Student: The target is a Methanobrevibacter protein containing a viral late gene transcription factor 3 zinc ribbon domain: MNELMCEMCGSNMLTREGGFYVCQACGTKFPANDSPSGGNQQNNDDGSSSELDNLYELARRANENGDSDFAYKYYSEILIKNPNDWEAQFYAGFFRAYSYDFLDERGIDEFYSSIASAVSIVESLDDVEEKKEAIGIFTDETLGLVENYYTSYSEELEYEGPDGEYYAWYINVLLELSYLLNNYGDLVENVTDDSYNDSVDAWIYSIDIHTPLYKHIGFFDMGEHDKYIDTYVEKIHQYNPDYVKPRPKKIFGII

The starting binder is this nanobody: ELQLVESGGGLVQAGGSLTVSCAASGFTFSRKAMGWSRQAPGKERELVAGITRGGNTYYADTVKGRFTISRDNAKNTLYLQMNSLKPEDTAMYYCARSNSHFIDELEYYPYWGQGTQVTVSG

The predicted pose of the binder on its target:
């Protein structure tokens, strides 16, 4: 079957408008890669620029719709054409993480690598306001991704209980989300003159994720977790000396 | 400087509806979990509702199904829509900011405003 379909909404109601197909259901434009001998020579002197602008529009629409597979595809195509684009570098990794059926340590590490690459691009920028915008986006989306998976995985952990087949797996992945936030905070601390606020937000959230896990962590491991957490409390105190970490909820039913 | 300013309180008849709101400033509102607590005369402060940064909600059993917490991150504003009000809902209502992502315990909310009075008659 050679029927054209809108990649955004699945409609087959496409019309040809110059160098593009336009979906009549959702209005999305797709490049029409037809014969070079056709009367459709809309490739301007800067055709890559026009094609790139259309890719950004497609990527941002997929982003807004939460369509992880298409967002990943379009941001990856942007990176081929513009490899130093922090938006595409960050969001390709972000939507890759959402494309896994189950996000685990490997997927979390892949996402962190994408964040680190995007932050490296941002650090090289001259425009301070663009840096602040980018870091704000990275922080909001990273915290949002962690919140999404924390909500799901902590609920599953409580359902599993200590005898469950996946009990240790959920504990480990929740710890990895905590470590992601700590590493993220360390990464962005000095990128701008106020990005330490983004770091403090991430470090606090990491402590919040880590603290409830104490009731699932073996008694002999608690000292190592305390040391790890106290390192980040000390870092938070450099910027917010009144911060008080939450205490673990009481362990009820000693057994 | 962190500020939480409640408004919209007043006198309402039993069975009526009222919306209170909270203007927040001095922090990145969109990144913080928020909530509402209340204190009736002679009683301890109690948690009424909470909302995460991502929009997940918590309600105390006494208000579940009648109250709706919401947030507008573009306006840095927290809302509490209160329907089917009862005389027992009479209290000072406090906007609260969590110091964590948790929303379901009063101890997570160390920062709160001056409050707005809601009085339900009849």
């Amino acid at each position: 079957m050679n029927e054209l379909m809108c990649e955004m909404c699945g409609s087959n109601m496409l019309t040809r408008e110059g160098g593009f197909y336009v979906c009549q259901a959702c209005g999305t434009k797709f490049p029409a890669n037809d014969s070079p001998s056709g009367g459709n020579q809309q490739n301007n002197d800067d055709g890559s620029s026009s094609e790139l602008d259309n890719l950004y529009e497609l990527a941002r629409r997929a982003n807004e719709n939460g369509d992880s597979d298409f967002a990943y595809k379009y941001y990856s195509e942007i990176l081929i054409k513009n490899p130093n684009d922090w938006e595409a570098q960050f969001y390709a990794g972000f939507f890759r993480a959402y494309s896994y059926d189950f996000l685990d340590e490997r997927g979390i590490d892949e996402f962190y690598s994408s964040i680190a690459s995007a932050v490296s691009i941002v650090e090289s920028l001259d425009d301070v306001e663009e840096k602040k915008e980018a870091i704000g986006i990275f922080t909001d989306e990273t915290l949002g991704l962690v919140e999404n998976y924390y909500t799901s995985y902590s609920e599953e952990l409580e359902y599993e209980g200590p005898d469950g087949e996946y009990y240790a797996w959920y504990i480990n992945v929740l710890l990895e989300l905590s470590y992601l936030l700590n590493n993220y905070g360390d990464l962005v601390e000095n990128v701008t003159d106020d990005s330490y606020n983004d770091s403090v937000d991430a470090w606090i959230y990491s402590i919040d994720i880590h603290t409830p896990l104490y009731k699932h962590i073996g008694f002999f491991d608690m000292g190592e977790h305390d040391k790890y957490i106290d390192t980040y409390v000390e870092k938070i105190h450099q910027y917010n000396p009144d911060y008080v970490k939450p205490r673990p909820k009481k362990i009820f039913g000693i057994i | 400087e962190l500020q939480l300013v409640e408004s919209g309180g007043g006198l309402v008849q039993a069975g009526g509806s009222l919306t209170v709101s909270c203007a927040a400033s001095g922090f990145t509102f969109s990144r913080k979990a928020m909530g509402w607590s209340r204190q009736a005369p002679g009683k301890e402060r109690e948690l009424v509702a909470g909302i995460t940064r991502g929009g997940n909600t918590y309600y105390a059993d006494t208000v579940k199904g009648r109250f709706t917490i919401s947030r507008d991150n573009a306006k840095n504003t927290l809302y509490l829509q209160m329907n089917s009000l009862k005389p027992e809902d009479t209290a000072m209502y406090y906007c609260a900011r969590s110091n964590s992502h948790f929303i379901d315990e009063l101890e997570y909310y160390p920062y709160w405003g001056q409050g707005t009075q809601v009085t339900v008659s009849g």

How does it sit on the target?

Tutor: It has no reliably predicted position. All structures and effects here are computed, with no experimental confirmation. Numbering runs sequentially along each chain, without an antibody scheme. Substitutions are always in the binder, and each mutant is compared with the template, the best design so far.

Student: So there are no dependable contacts yet. Do Lys32 to Tyr, Gly54 to Ser and Glu107 to Asp, one in each CDR loop, weaken or strengthen predicted binding?

Tutor: They weaken it, and the placement stays uncertain.

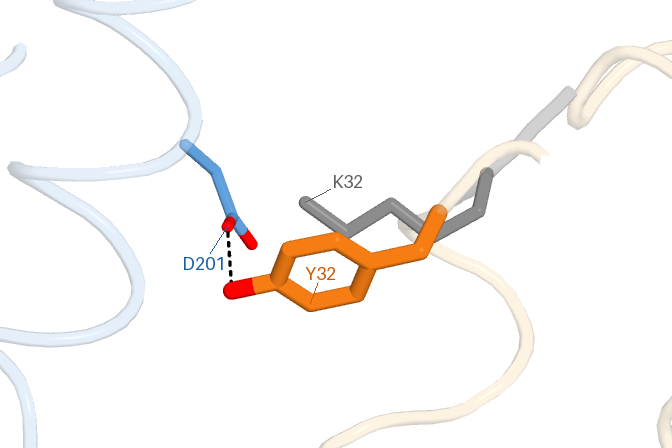
Lys32 to Tyr is shown with target Asp201, with the old side chain gray, the new one orange and the target blue. Only one of the repeated predictions is pictured each time, with dashes for its possible hydrogen bonds; a bond that most other predictions lack is treated as absent in the text.

Student: Do Arg31 to Lys in CDR1, with Asn99 to Met and Ser100 to Arg in CDR3, make the binder less effective?

Tutor: Yes, less effective in the prediction, with no trustworthy contacts to explain why.

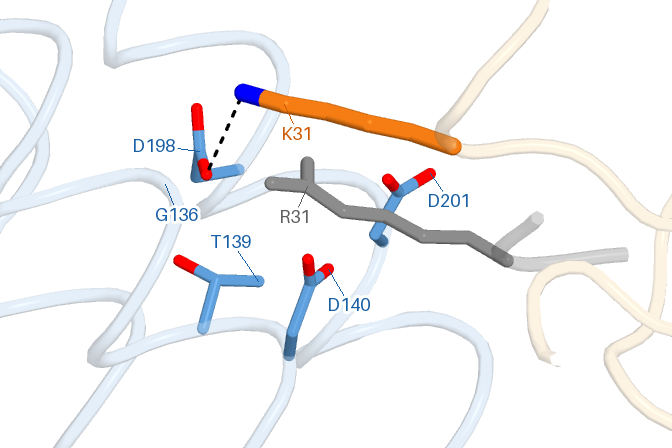
Arg31 to Lys is shown with target Asp140, Asp198 and Asp201.

Student: Does the mutant with Asn99 to Arg and Ser100 to Met lose or gain affinity?

Tutor: It loses predicted affinity. Neither order of arginine and methionine settles the pose.

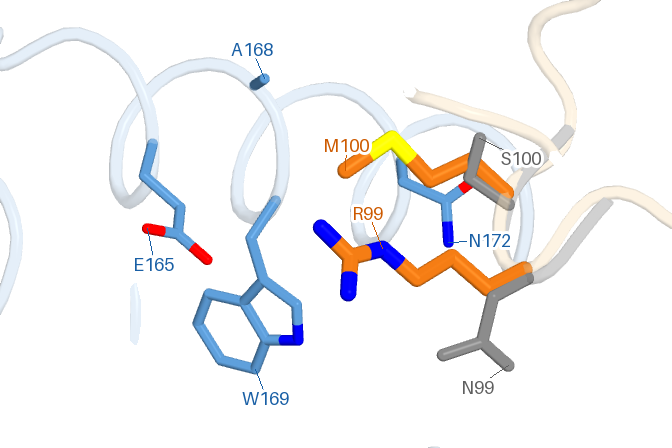
Asn99 to Arg and Ser100 to Met appear with target Glu165 and Trp169, the old binder overlaid on the new pose.

Student: Do Arg53 to Tyr in CDR2 and Tyr108 to Pro in CDR3 weaken or strengthen binding?

Tutor: They weaken modelled binding, and the interface remains undefined.

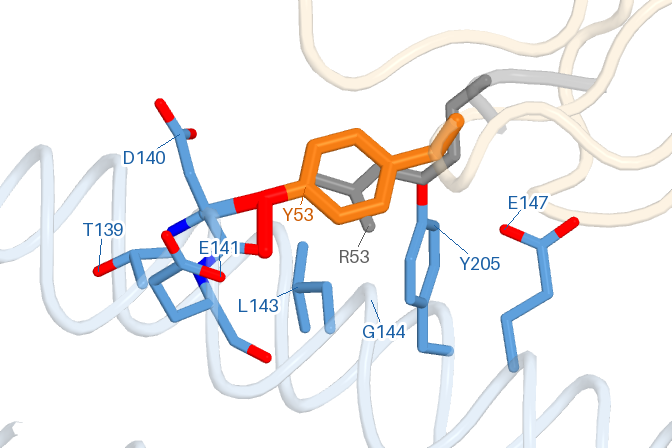
Arg53 to Tyr is shown with target Asp140, Leu143 and Glu147.

Student: Does Asp104 to Phe alone, in CDR3, make the binder less effective?

Tutor: Yes, trading this charge for an aromatic ring is predicted to hurt. Without a credible pose, the reason is unclear.

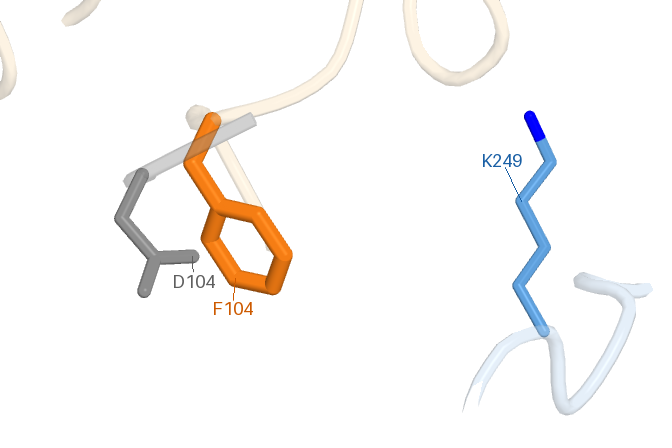
Asp104 to Phe is shown with target Lys249.

Student: With Arg31 to Lys, Asp104 to Glu and Tyr108 to Asn, is affinity lost or gained?

Tutor: Computed affinity falls and the placement is still unresolved, so the starting design remains the template.

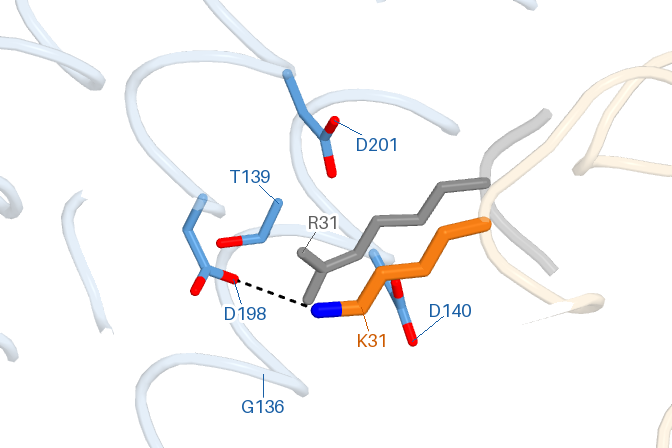
Arg31 to Lys is shown with target Thr139, Asp140 and Asp198.

Student: Does Asn99 to Gln weaken or strengthen binding?

Tutor: It strengthens predicted binding, and this mutant becomes the template. The binder now has a well-defined pose, with Gln99 hydrogen-bonding to the backbone of target Val244. Glutamine keeps asparagine's amide but is one carbon longer, which probably brings that backbone within reach. Methionine and arginine lack the amide, though both came with other substitutions.

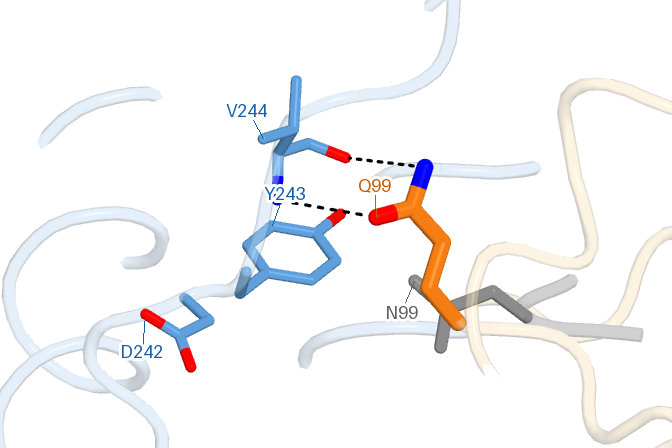
Asn99 to Gln is shown with target Asp242, Tyr243 and Val244.

Student: Binder Arg53 now hydrogen-bonds to target Asp140's backbone, rests on Leu143 and forms a salt bridge with Glu147. Binder Ile103 lies against target Ile254, pairing backbones. Do Arg53 to Leu and Ile103 to Asp make the binder less effective?

Tutor: No, it is predicted to be about equally effective, so the template stays. Leu53 only grazes the target, but Asp103 forms a salt bridge with target Lys249. Binder Arg31 and Tyr108 also gain contacts, so gains may offset losses.

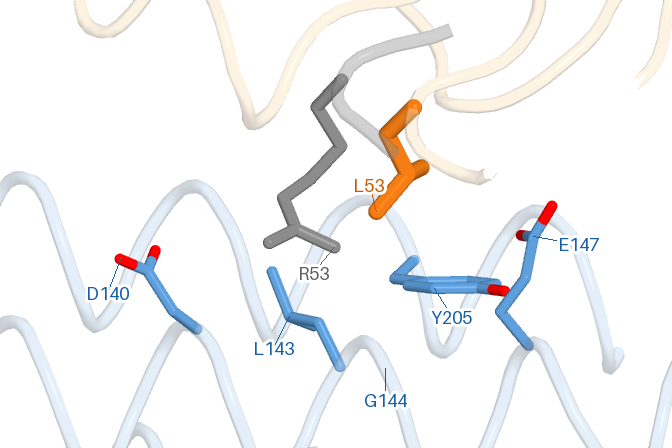
Arg53 to Leu is shown with target Asp140, Leu143 and Glu147.

Student: Next come Arg53 to Ser and Glu105 to Asp, where the glutamate only brushes target Lys249. Does affinity fall or rise?

Tutor: Predicted affinity is about level, and neither is kept. Ser53 hydrogen-bonds to target Glu147, while Asp105 forms a salt bridge with Lys249, perhaps compensating for the arginine's lost contacts.

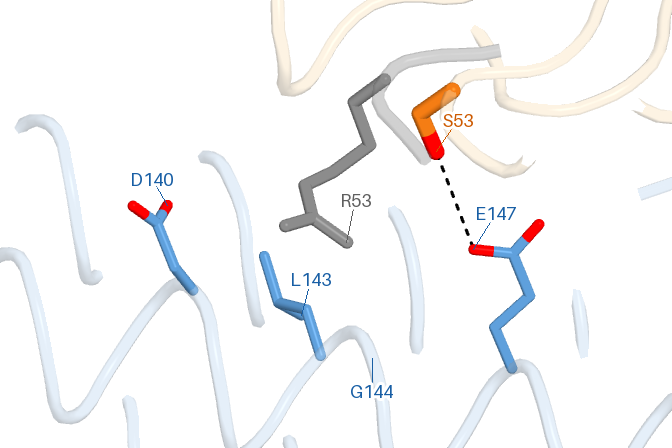
Arg53 to Ser is shown with target Asp140, Leu143 and Glu147.

Student: Binder Gly54 hardly reaches target Glu147, Asn56 hydrogen-bonds to Glu147 and the Ile255 backbone, and Glu107 skims target Arg247. Do Gly54 to Phe, Asn56 to Lys and Glu107 to Asp weaken or strengthen binding?

Tutor: They strengthen modelled binding, and all three enter the template. Phe54 covers target Asp140, Leu143, Gly144 and Glu147. Lys56 lies against Glu147 and hydrogen-bonds to target Thr151, while Asp107 still skims Arg247. Binder Arg53 gains a salt bridge with target Asp201, and Arg31 leaves target Gly136, Thr139 and Asp140. The ring plausibly fills the space that Gly144 leaves on its helix, but its contribution is not isolated.

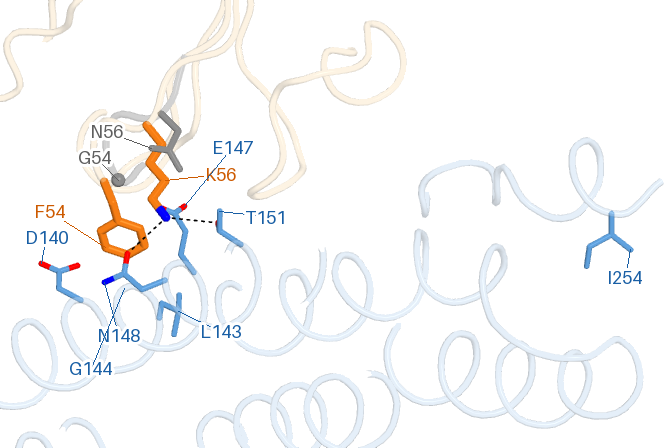
Asn56 to Lys and Gly54 to Phe appear with target Leu143, Gly144, Glu147 and Thr151.

Student: Besides that Phe54 patch, binder Ser100 hydrogen-bonds to target Asp208, and Phe102 presses against Tyr150 and Asp208. Do Phe54 to Met, Ser100 to Phe and Phe102 to Ser make the binder less effective?

Tutor: Yes, far less effective in the prediction, and the pose becomes unreliable. Removing two packed rings while enlarging a small polar residue may spoil the fit.

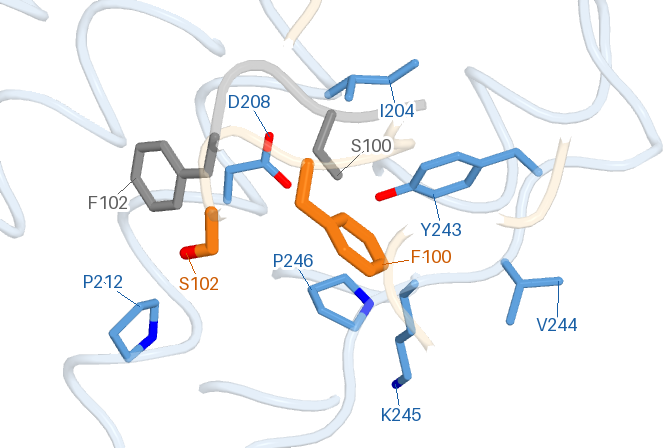
Ser100 to Phe and Phe102 to Ser appear with target Ile204, Asp208 and Tyr243.

Student: Neither Asp104 nor Pro110 in CDR3 touches the target consistently. Does the mutant with Asp104 to Phe and Pro110 to Asp lose or gain affinity?

Tutor: It gains predicted affinity and becomes the template. Phe104 only grazes target Tyr150 and Lys250, Asp110 has no lasting contact, and binder Lys32 loses its salt bridge with target Asp201. The contacts do not explain the gain. Since Phe104 alone hurt the starting design, either context matters or Asp110 supplies the benefit.

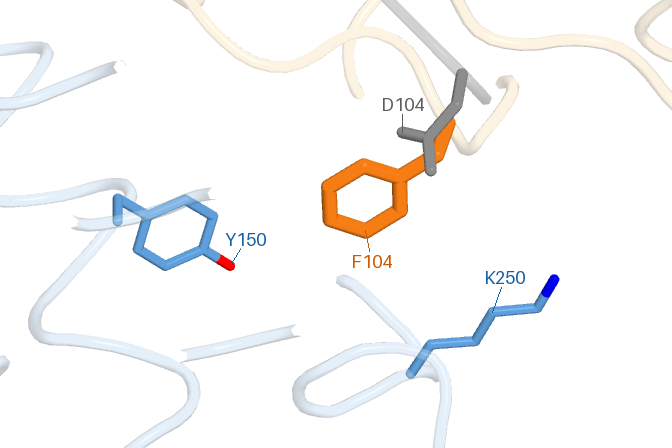
Asp104 to Phe is shown with target Tyr150 and Lys250.

Student: Binder Lys56 rests on target Glu147, and Phe102 now nestles among target Tyr150, Tyr205, Asp208 and Ile209. Do Lys56 to Leu and Phe102 to Thr weaken or strengthen binding?

Tutor: They greatly weaken predicted binding. Leu56 still lies against Glu147 and also meets Thr151, but Thr102 merely brushes Asp208. The likelier cause is that threonine is too small for this largely hydrophobic site, although losing lysine's charge may contribute.

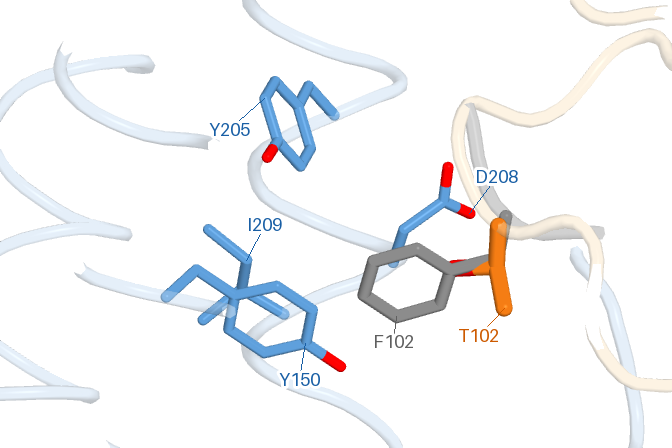
Phe102 to Thr is shown with target Tyr150, Tyr205, Asp208 and Ile209.

Student: Binder Arg31 now forms salt bridges with target Asp198 and Asp201 and hydrogen-bonds to Asn197's backbone. Ser100 bonds to Asp208, and Phe104 has its glancing contacts. Do Arg31 to Asn, Ser100 to Asn and Phe104 to Ile make the binder less effective?

Tutor: Yes, less effective as modelled. Asn31 and Ile104 make no stable contact, while Asn100 bonds to Asp208's backbone. The pose shifts, giving binder Phe54 and Lys56 new contacts but costing Gln99 and His101 their hydrogen bonds to target Val244 and Asp201. Lost charge pairing and a displaced CDR3 could both matter.

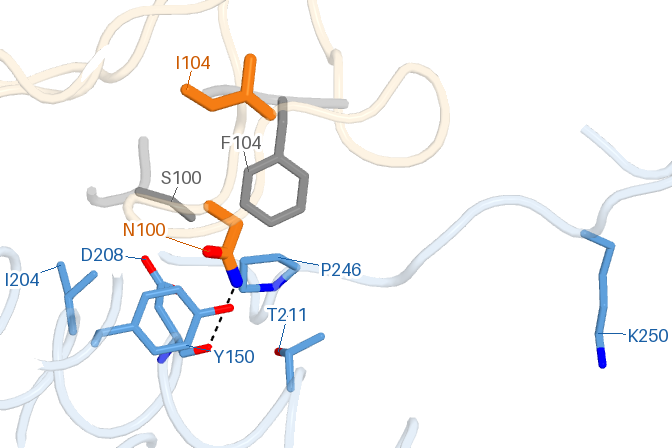
Ser100 to Asn and Phe104 to Ile appear with target Tyr150, Asp208 and Lys250.

Student: Ser100 and Phe102 both meet target Asp208, while binder Asp107 now lies against target Pro246 and Arg247, bonding to the latter's backbone. With Ser100 to Lys, Phe102 to Tyr and Asp107 to Val, is affinity lost or gained?

Tutor: Predicted affinity drops sharply, and no dependable pose remains. Lysine might seem suited to Asp208, but its length, or tyrosine's added hydroxyl, may not fit. Valine also lacks aspartate's hydrogen-bonding side chain.

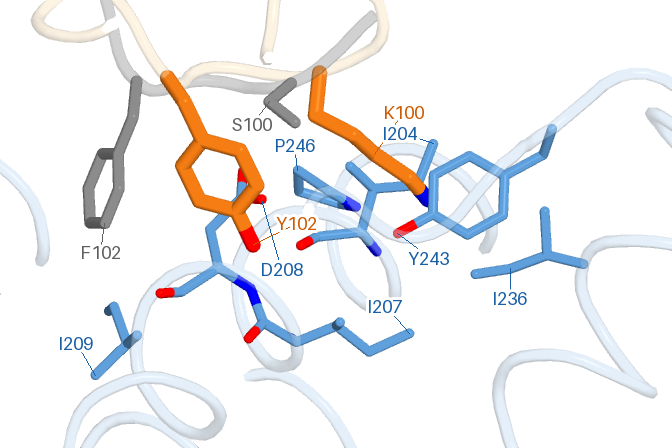
Phe102 to Tyr and Ser100 to Lys are overlaid on the template's pose, with target Ile204, Asp208 and Ile209.

Student: Binder Thr52 hydrogen-bonds to target Glu147, beside the Phe54 patch. Glu105 lies along target Pro248, Lys249 and Lys250, bonding to both lysines' backbones. Do Thr52 to Arg, Phe54 to Leu and Glu105 to Tyr weaken or strengthen binding?

Tutor: They severely weaken computed binding, leaving the placement uncertain. Crowding by arginine, loss of the ring and loss of those backbone bonds are all plausible causes.

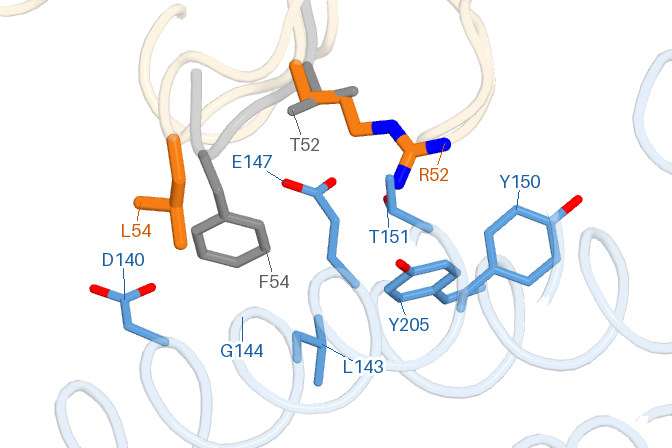
Phe54 to Leu and Thr52 to Arg are overlaid on the template's pose, with target Leu143, Gly144 and Glu147.

Student: Which design is best overall?

Tutor: The one carrying Gly54 to Phe, Asn56 to Lys, Asn99 to Gln, Asp104 to Phe, Glu107 to Asp and Pro110 to Asp. It has a confidently modelled interface and is predicted to bind far better than the start: ELQLVESGGGLVQAGGSLTVSCAASGFTFSRKAMGWSRQAPGKERELVAGITRFGKTYYADTVKGRFTISRDNAKNTLYLQMNSLKPEDTAMYYCARSQSHFIFELDYYDYWGQGTQVTVSG

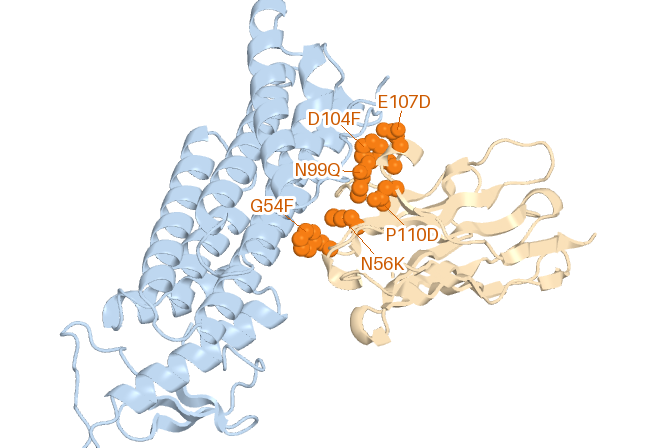
The final complex shows the target in pale blue and the binder in pale orange, with substituted side chains as orange spheres.

Student: What does this target want from a binder?

Tutor: The predictions favor glutamine at binder position 99, reaching target Val244's backbone, the only gain traced to a single substitution. They also favor phenylalanines against the helices, at 54 over target Leu143 and Gly144, and at 102 among Tyr150, Tyr205 and Ile209.

Around these, the preferred design meets the target's acidic residues with basic Arg31, Arg53 and Lys56, although 53 tolerates change when new contacts form elsewhere. Small hydroxyl side chains at 52 and 100 bond to target Glu147 and Asp208, and His101 rests on target Ile204 and Tyr205. Acidic residues at 105 and 107 hold the backbone of the target loop from Arg247 to Lys250, with Tyr108 against its prolines.

The predictions argue against replacing either phenylalanine, enlarging 52 or 100, or removing the charges at 31, 105 and 107, though each warning rests on mutants with several substitutions.